# Mutating a nanobody against a bacterial CheW-like protein

The target is a bacterial CheW-like domain-containing protein: MSPFESGRRLCLLVEAGETRYAVEATSVMEVAMPGANGSSLRGVLEVKDLCALLGGPPEEGPGMVVVLDVSPTLAVRVRSVVEVADVARAPFFLLPPGLADSLAPLSRGAVLHKSRLYLELIAEALPHRVGSMSPAVAARPVHWAEAAPDRALVFESQSRLFGVPLGLVSQVISRGEAFCVLPVPSGPVAGIFPHDQVLWPVCSVPALLGEAPVPESFIVLTELAGRNVGLTATRVLGVMQRFEPDDTAGSFRAPGLSEPVAFLDLQRMFS

The starting nanobody, numbered sequentially rather than by an antibody scheme: DVQLQASGGGSVQAGGSLRLSCVASQNVFNGGGSGWYRQVPGSQRERVALINDLFIIYAGSVEGRFTISRDNAKNSIYLQMNNLKPEDSAVYYCRALGNGFYWGQGTQVTVSS

Backbone model:
């Protein structure tokens, strides 16, 4: 790529599954309505489901077909086409290093357009995809905290209360439209969110315990083991103190709460 | 069964203009993606311009100088090439994705200094 290339940078913006993608228009040959036979485009090209190609569940419904001008030519089904946008002046964010390895060579980053984050797909990498995305990591050992901190931010996730030591919290934000769901979770990481000019990997605490993540309204921004990590929350209860042990490991009670608060040793789990 | 015939190439001095035409024996340009590609011997073929129902896109090196258009009534696409440079010299091919993959035979464009 010439370092002096300038002008427009057109991308086709699409949705597949729960993920928003951007594909450079220079890699797109055609966008078409699906035919009665959803498995081919006009009898010429096999149509592959983009979600299935990336290792997720296939789309339900007819969607739209995008023909990629790559070698070999590839037709993919997506749920919908949002628009063609000039993203030359849109913020672009590199993936965090661990996630970058997990998604390589399919994506190196995401673009923010009209307050929505779109994961950039490198179209040329798609024909060489052999099935599912690489699993990010083996399951992490769960480490429950032996003691509660003096003060913690308490939040709810998937009907359970969790606490994070206040010193590790930098901010609480609304998830909003800028959150981008990954096509397949990378271990506990289910999404990415732009904050302070970088992308933050976003996890849920229940996912660290082996549960499937669900959409949630808030992100608690933390620093864990020297890393930026967002933790999803249904709601945030606030800063609390005077935690006393409960009946189970890592579980504590605080004045004014009717439910126990779980503390994981997140620093150890993310180290 | 479908034939694409590219024409309009030739020799021209730098700064000049040429208009390429590609005529299909059947209607393969309507609704589908079609475009112009070029190749210099020893190099890979590159896409110069593409037209479909949603957008027109150009290679950065020709944007502002070249214009692709489509005339479905004549089963044709065109490439208007203005302000030609020596580096635009190549064999130009038209392509269509209609009911199959179709390429034209190519037309030579030579731009002299």
């Amino acid at each position: 790529m010439s370092p002096f290339e300038s002008g427009r940078r057109l991308c086709l913006l699409v949705e597949a599954g729960e993920t928003r993608y951007a594909v450079e228009a220079t890699s797109v040959m055609e966008v078409a309505m699906p035919g009665a036979n959803g498995s081919s485009l006009r009898g010429v090209l096999e149509v592959k489901d983009l979600c299935a190609l990336l290792g997720g569940p296939p789309e339900e419904g007819p969607g739209m077909v995008v023909v990629l001008d790559v070698s070999p030519t590839l037709a993919v089904r997506v749920r919908s086409v949002v628009e063609v946008a000039d993203v030359a002046r849109a913020p672009f964010f590199l993936l965090p290093p661990g996630l970058a390895d997990s998604l390589a060579p399919l994506s190196r980053g995401a673009v923010l357009h009209k307050s929505r984050l779109y994961l950039e797909l490198i179209a040329e990498a798609l024909p060489h995809r052999v099935g599912s995305m690489s699993p990010a990591v083996a399951a992490r050992p769960v480490h429950w905290a032996e003691a509660a901190p003096d003060r913690a931010l308490v939040f709810e996730s998937q009907s359970r209360l969790f606490g994070v030591p206040l010193g590790l919290v930098s901010q609480v934000i609304s998830r909003g439209e800028a959150f981008c769901v990954l096509p397949v979770p990378s271990g506990p990481v289910a999404g990415i969110f732009p904050h302070d000019q970088v992308l933050w990997p976003v996890c849920s605490v229940p996912a660290l315990l082996g549960e499937a993540p669900v959409p949630e309204s808030f992100i608690v921004l933390t620093e864990l083991a020297g890393r930026n990590v967002g933790l999803t929350a249904t709601r945030v209860l606030g800063v609390m103190q005077r935690f006393e042990p409960d009946d189970t490991a890592g579980s504590f009670r605080a004045p004014g709460l009717s439910e126990p608060v779980a503390f994981l040793d997140l620093q150890r789990m993310f180290s | 069964d479908v034939q694409l015939q590219a024409s309009g190439g030739g020799s021209v001095q730098a700064g000049g203009s040429l208009r390429l035409s590609c005529v299909a024996s059947q209607n393969v340009f309507n609704g589908g993606g079609s475009g112009w590609y070029r190749q210099v011997p020893g190099s890979q073929r590159e896409r110069v311009a593409l037209i479909n129902d949603l957008f027109i896109i150009y290679a950065g090196s020709v944007e502002g100088r070249f214009t692709i258009s489509r005339d479905n009534a004549k089963n044709s696409i065109y490439l208007q090439m203005n302000n030609l440079k020596p580096e635009d010299s190549a064999v130009y091919y038209c392509r269509a994705l209609g009911n199959g993959f179709y390429w034209g035979q190519g037309t030579q464009v030579t731009v002299s200094s």

All structures and changes in binding here are computed, not measured.

## CDR1 beside the target's Glu30 and Arg42

Step 1. The binder's Gly31, in CDR1, only grazes the target's Glu30. Does G31V make a better or a worse binder?

Result: A better binder, by prediction. Val31 packs against the target's Arg42, probably offering a nonpolar surface that glycine lacks. This variant becomes the reference, the best design so far, on which further mutations are made.

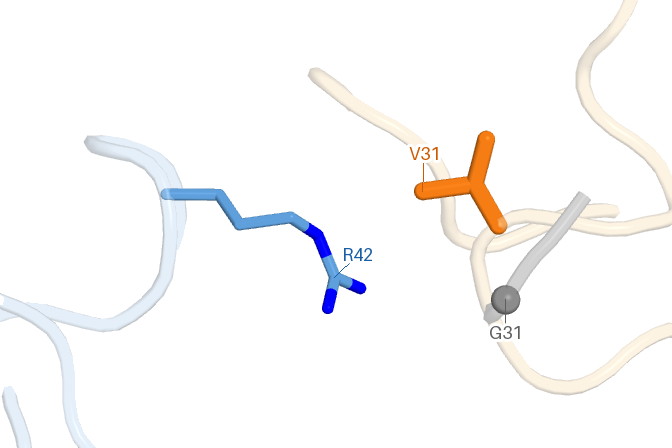
G31V beside the target's Arg42, with the old side chain gray, the new one orange and target residues blue. Each close-up shows one of several predicted models, with close polar atoms joined by dashes; the description keeps to bonds found in a majority of the models.

Step 2. Next door, Gly32 lightly touches the target's Glu30 and Arg42. How does G32K compare with the reference?

Result: It probably underperforms by a wide margin, and is dropped. The model finds no reliable binding arrangement, so we can only guess that lysine is too bulky or that the loop needs glycine's flexibility.

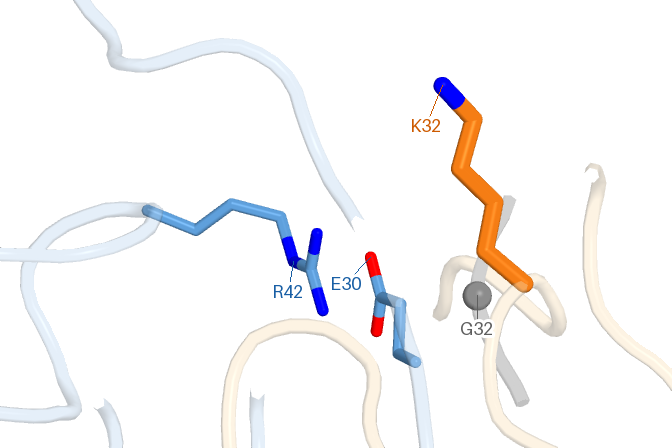
G32K with the target's Glu30 and Arg42.

## CDR3 along the target's Arg42 to Leu45

Step 3. The binder's Asn99 makes only glancing contact with the target's Arg42 and Val44. Is N99D a gain-of-affinity mutation?

Result: Yes, predicted affinity improves, and N99D joins the reference. The contacts stay just as faint and do not explain the gain, though a negative charge near Arg42 may help.

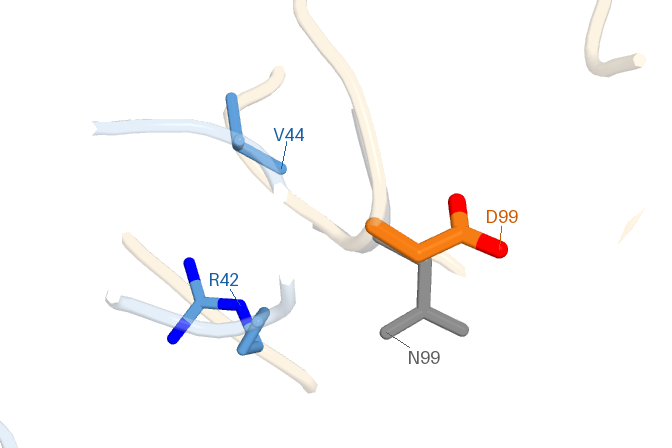
N99D with the target's Arg42 and Val44.

Step 4. In CDR3, Ala96 brushes the target's Met29, while Phe101 rests on its Val44, Leu45 and Thr73. Would we expect A96L with F101L to bind less well than the reference?

Result: Yes, weaker binding is expected, and neither is kept. Leu96 adds no packing, Leu101 hardly reaches the ring's former partners, and the binder's Val31 loses its hold on Arg42. The missing ring is a plausible cause, but the mutations are not tested separately.

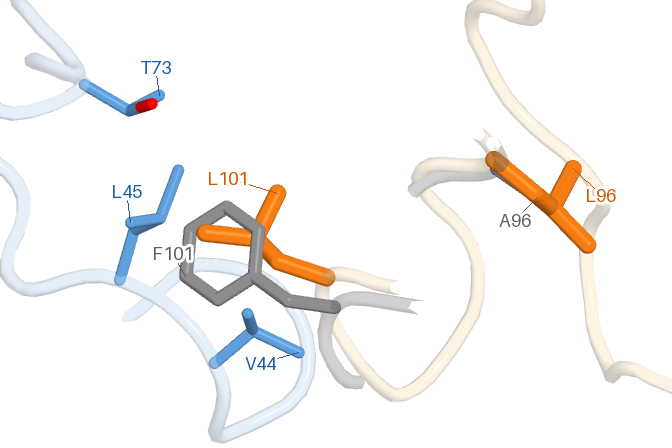
F101L and A96L with the target's Val44, Leu45 and Thr73.

## CDR2, its neighbors and the target's Ala25 to Val31

Step 5. Gly32 sits lightly against the target's Glu30 and Arg42, and CDR2's Phe55 packs on a hydrophobic patch formed by the target's Ala25, Val28 and Val84. Do G32A and F55L together bring stronger binding?

Result: No, predicted binding weakens sharply, so the reference stands. The variant cannot be placed on the target with confidence. Either a stiffer CDR1 or the loss of the aromatic ring could be responsible.

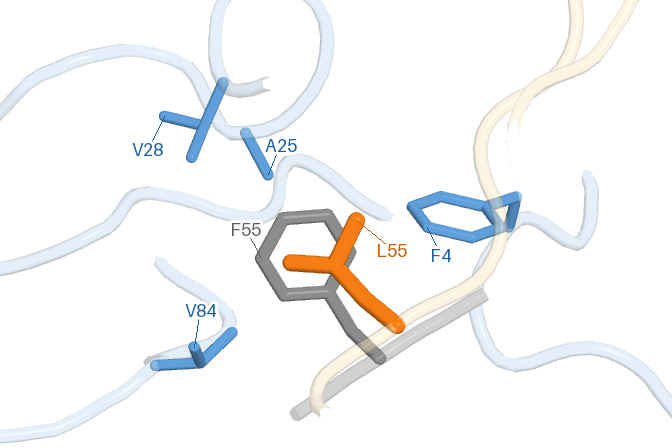
F55L with the target's Phe4, Ala25, Val28 and Val84.

Step 6. Leu50 in CDR2 lies against Met29, on a strand of the target. Is the binder better or worse with L50H?

Result: Much worse in the prediction, and L50H is discarded. His50 still packs on Met29, but the binder's framework Arg47 loses its hydrogen bonds to the backbone of the target's Ala25 and Val28. A rigid, polar ring may suit methionine poorly and shift the surrounding interface.

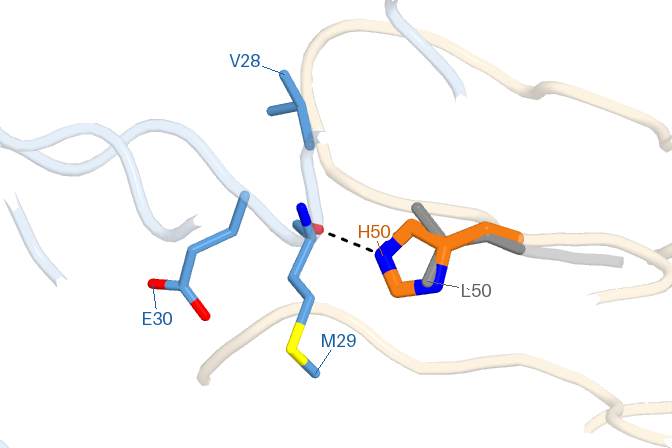
L50H with the target's Val28, Met29 and Glu30.

Step 7. In CDR2, Asp53 has no lasting target contact, while Ile57 packs on the target's Leu10, Ala25 and Thr26. How does D53S with I57T measure up to the reference?

Result: It probably outperforms the reference, and both mutations are carried forward. Ser53 just reaches the target's Val31, and Thr57 packs only on Ala25. These contacts do not account for the gain. Removing a charge or trimming a side chain might help, but neither can be credited alone.

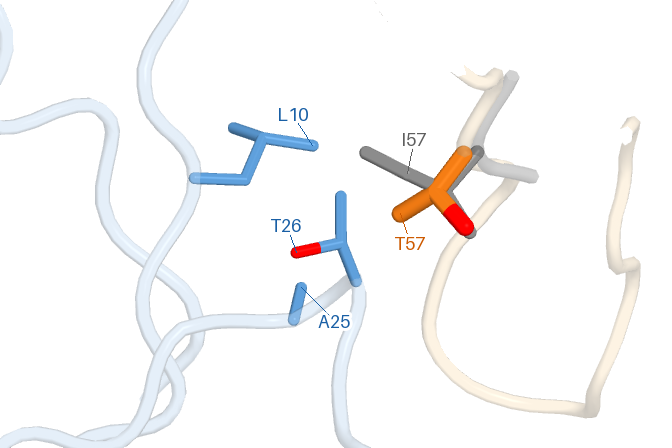
I57T with the target's Leu10, Ala25 and Thr26.

## CDR3 between the target's Met29 and Arg42

Step 8. The binder's Leu97 packs on the target's Met29 and Val67, and both Leu97 and Gly98 hydrogen-bond to its Arg42 through their backbones. Does L97R with G98D raise affinity?

Result: No, predicted affinity falls steeply, and the pair is rejected. Arg97 lands near the target's Arg42 and Asp98 near its Glu30, each facing a like charge. The binder's Gly33 loses its hydrogen bond to Glu30, and Phe101 slips off Val44. Asp99 gains a salt bridge to Arg42, apparently too little to offset the repulsion and lost packing.

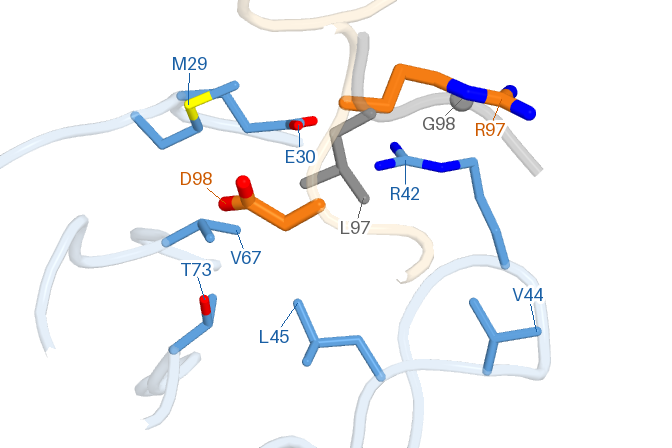
L97R and G98D with the target's Met29, Glu30, Arg42, Val44, Leu45, Val67 and Thr73.

## CDR1 at Glu30 and CDR2 at the hydrophobic patch

Step 9. The binder's Gly33 makes a backbone hydrogen bond to the target's Glu30, while Phe55 covers its Ala25, Val28 and Val84. Should we anticipate weaker binding from G33D with F55Y?

Result: Yes, far weaker binding is anticipated, and the reference is unchanged. No trustworthy complex emerges. Aspartate might be repelled by Glu30, or tyrosine's hydroxyl might fit the patch badly.

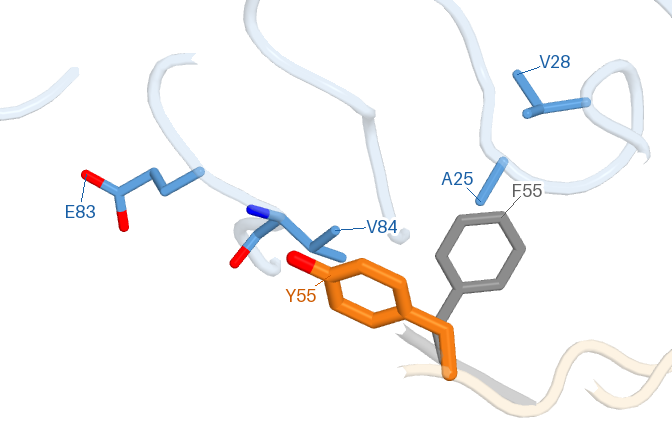
F55Y, laid onto the earlier design's pose, with the target's Ala25, Val28, Glu83 and Val84.

Step 10. Starting again from Gly33's hydrogen bond and Phe55's hold on the patch, does G33A with F55I strengthen binding?

Result: No, modelled binding is much weaker, and both are set aside. Ala33 keeps the bond and adds packing on the target's Met29 and Glu30. Ile55, however, retains only Val84, and the binder's Leu97 loses Val67. Isoleucine seems to cover the patch poorly, though alanine could also be displacing its neighbors.

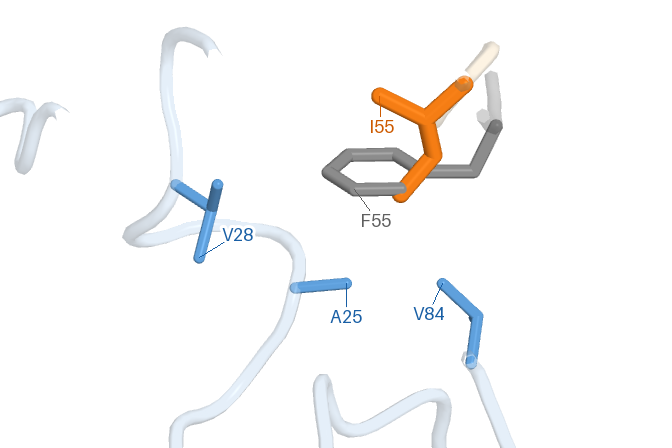
F55I with the target's Ala25, Val28 and Val84.

Step 11. Gly32 skims the target's Glu30 and Arg42, and Gly33 bonds to Glu30 through its backbone. Do G32S and G33N make a better or a worse binder?

Result: A far worse one, by prediction, with no dependable binding mode, so both glycines stay. Every variant altering either has fared badly, suggesting tight space or a backbone shape that favors glycine. Only Gly32 has been changed alone, however.

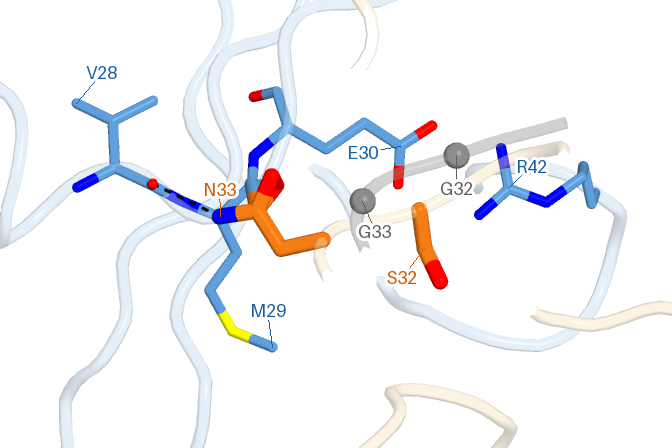
G33N and G32S with the target's Val28, Met29, Glu30 and Arg42.

Step 12. Phe55 lays its ring across the target's Ala25, Val28 and Val84. How does F55H on its own compare with the reference?

Result: It probably falls far short, and Phe55 stays. His55 touches the same residues, and the binder's Thr57 picks up Thr26. But Arg47 loses its bonds to the backbone of Ala25 and Val28, and Phe101 leaves Val44. The patch appears to prefer a large, fully nonpolar ring, which fits the tyrosine, leucine and isoleucine variants too.

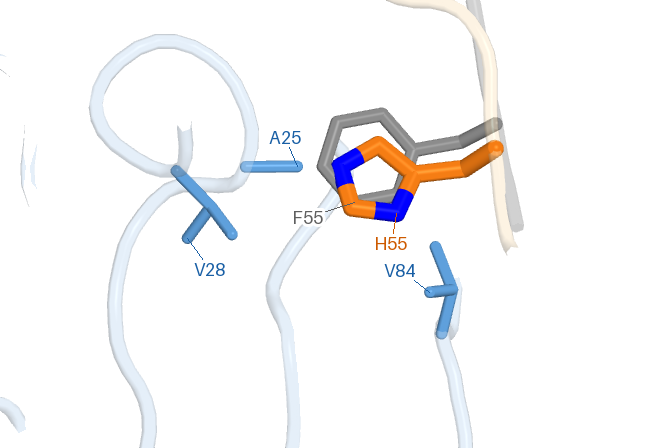
F55H with the target's Ala25, Val28 and Val84.

## The rim near the target's Val44 and Leu10

Step 13. Gly100 in CDR3 has only a faint contact with the target's Val44. Is G100S a gain-of-affinity mutation?

Result: No, predicted affinity is about the same, and it is not adopted. Ser100 is just as peripheral, which may be why it is tolerated. The binder's Leu97 gains packing on Val44 without clear benefit.

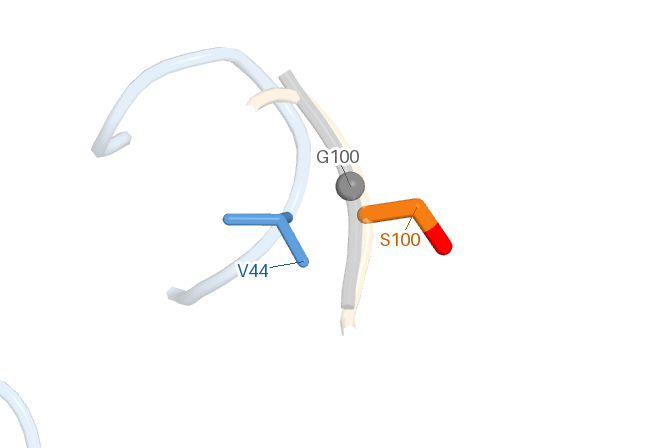
G100S with the target's Val44.

Step 14. Ile56 in CDR2 grazes the target's Arg8 and Leu10. Would we expect I56S to bind less well than the reference?

Result: No, comparable binding is expected, and the reference keeps Ile56. Serine retains only a slight contact with Leu10, so the larger side chain probably contributes little to binding.

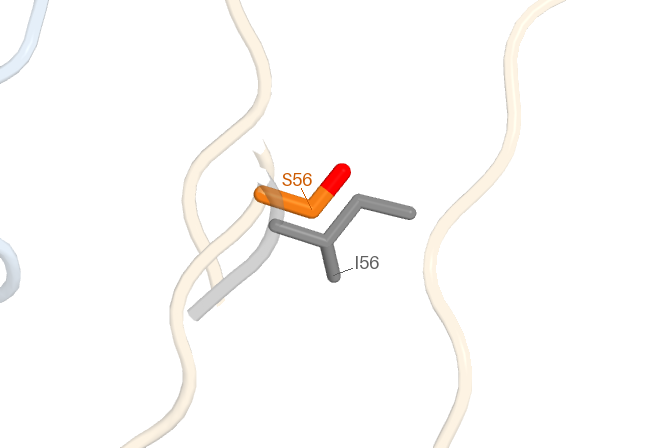
I56S, with no target residue close enough to be drawn.

## What this target wants from a binder

The best design overall comes from step 7 and carries G31V, D53S, I57T and N99D. It has a confidently modelled interface and is predicted to bind far better than the start.

Its sequence: DVQLQASGGGSVQAGGSLRLSCVASQNVFNVGGSGWYRQVPGSQRERVALINSLFITYAGSVEGRFTISRDNAKNSIYLQMNNLKPEDSAVYYCRALGDGFYWGQGTQVTVSS

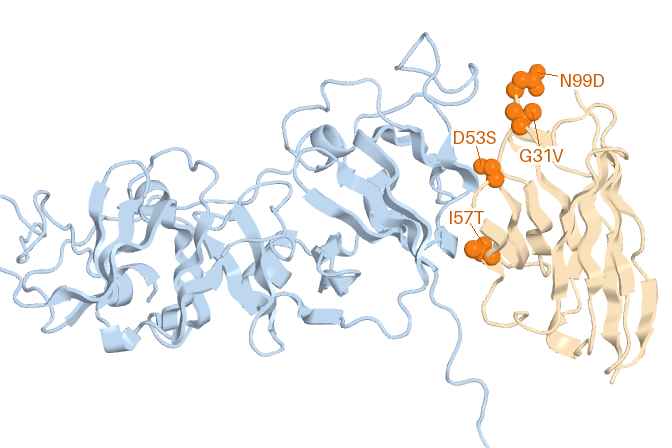
The final complex, with the target pale blue, the binder pale orange and side chains that differ from the start as orange spheres.

The predictions favor nonpolar side chains on the target's hydrophobic surfaces. The binder's Phe55 covers Ala25, Val28 and Val84, and Leu50 meets Met29. Leu97 on Met29 and Val67, and Phe101 on Val44, Leu45 and Thr73, also look worth keeping, though each was changed only in a pair.

Polar contacts surround this packing. The binder's Arg47 bonds to the backbone of the target's Ala25, Thr26 and Val28, and joins Tyr37 and Arg95 in engaging its Asp69. The binder's Asn52 bonds to the backbone of Met29, and Glu63 pairs with Arg8. None of these binder residues was mutated, so their importance is inferred from the structure.

Near the target's Arg42, the predictions favor valine at binder position 31 and aspartate at 99. In CDR2 they favor Ser53 and Thr57 as a pair, while positions 56 and 100 each tolerate serine. They argue against replacing the glycines at 32 and 33, putting histidine at 50 or 55, and placing like charges opposite the target's Arg42 and Glu30.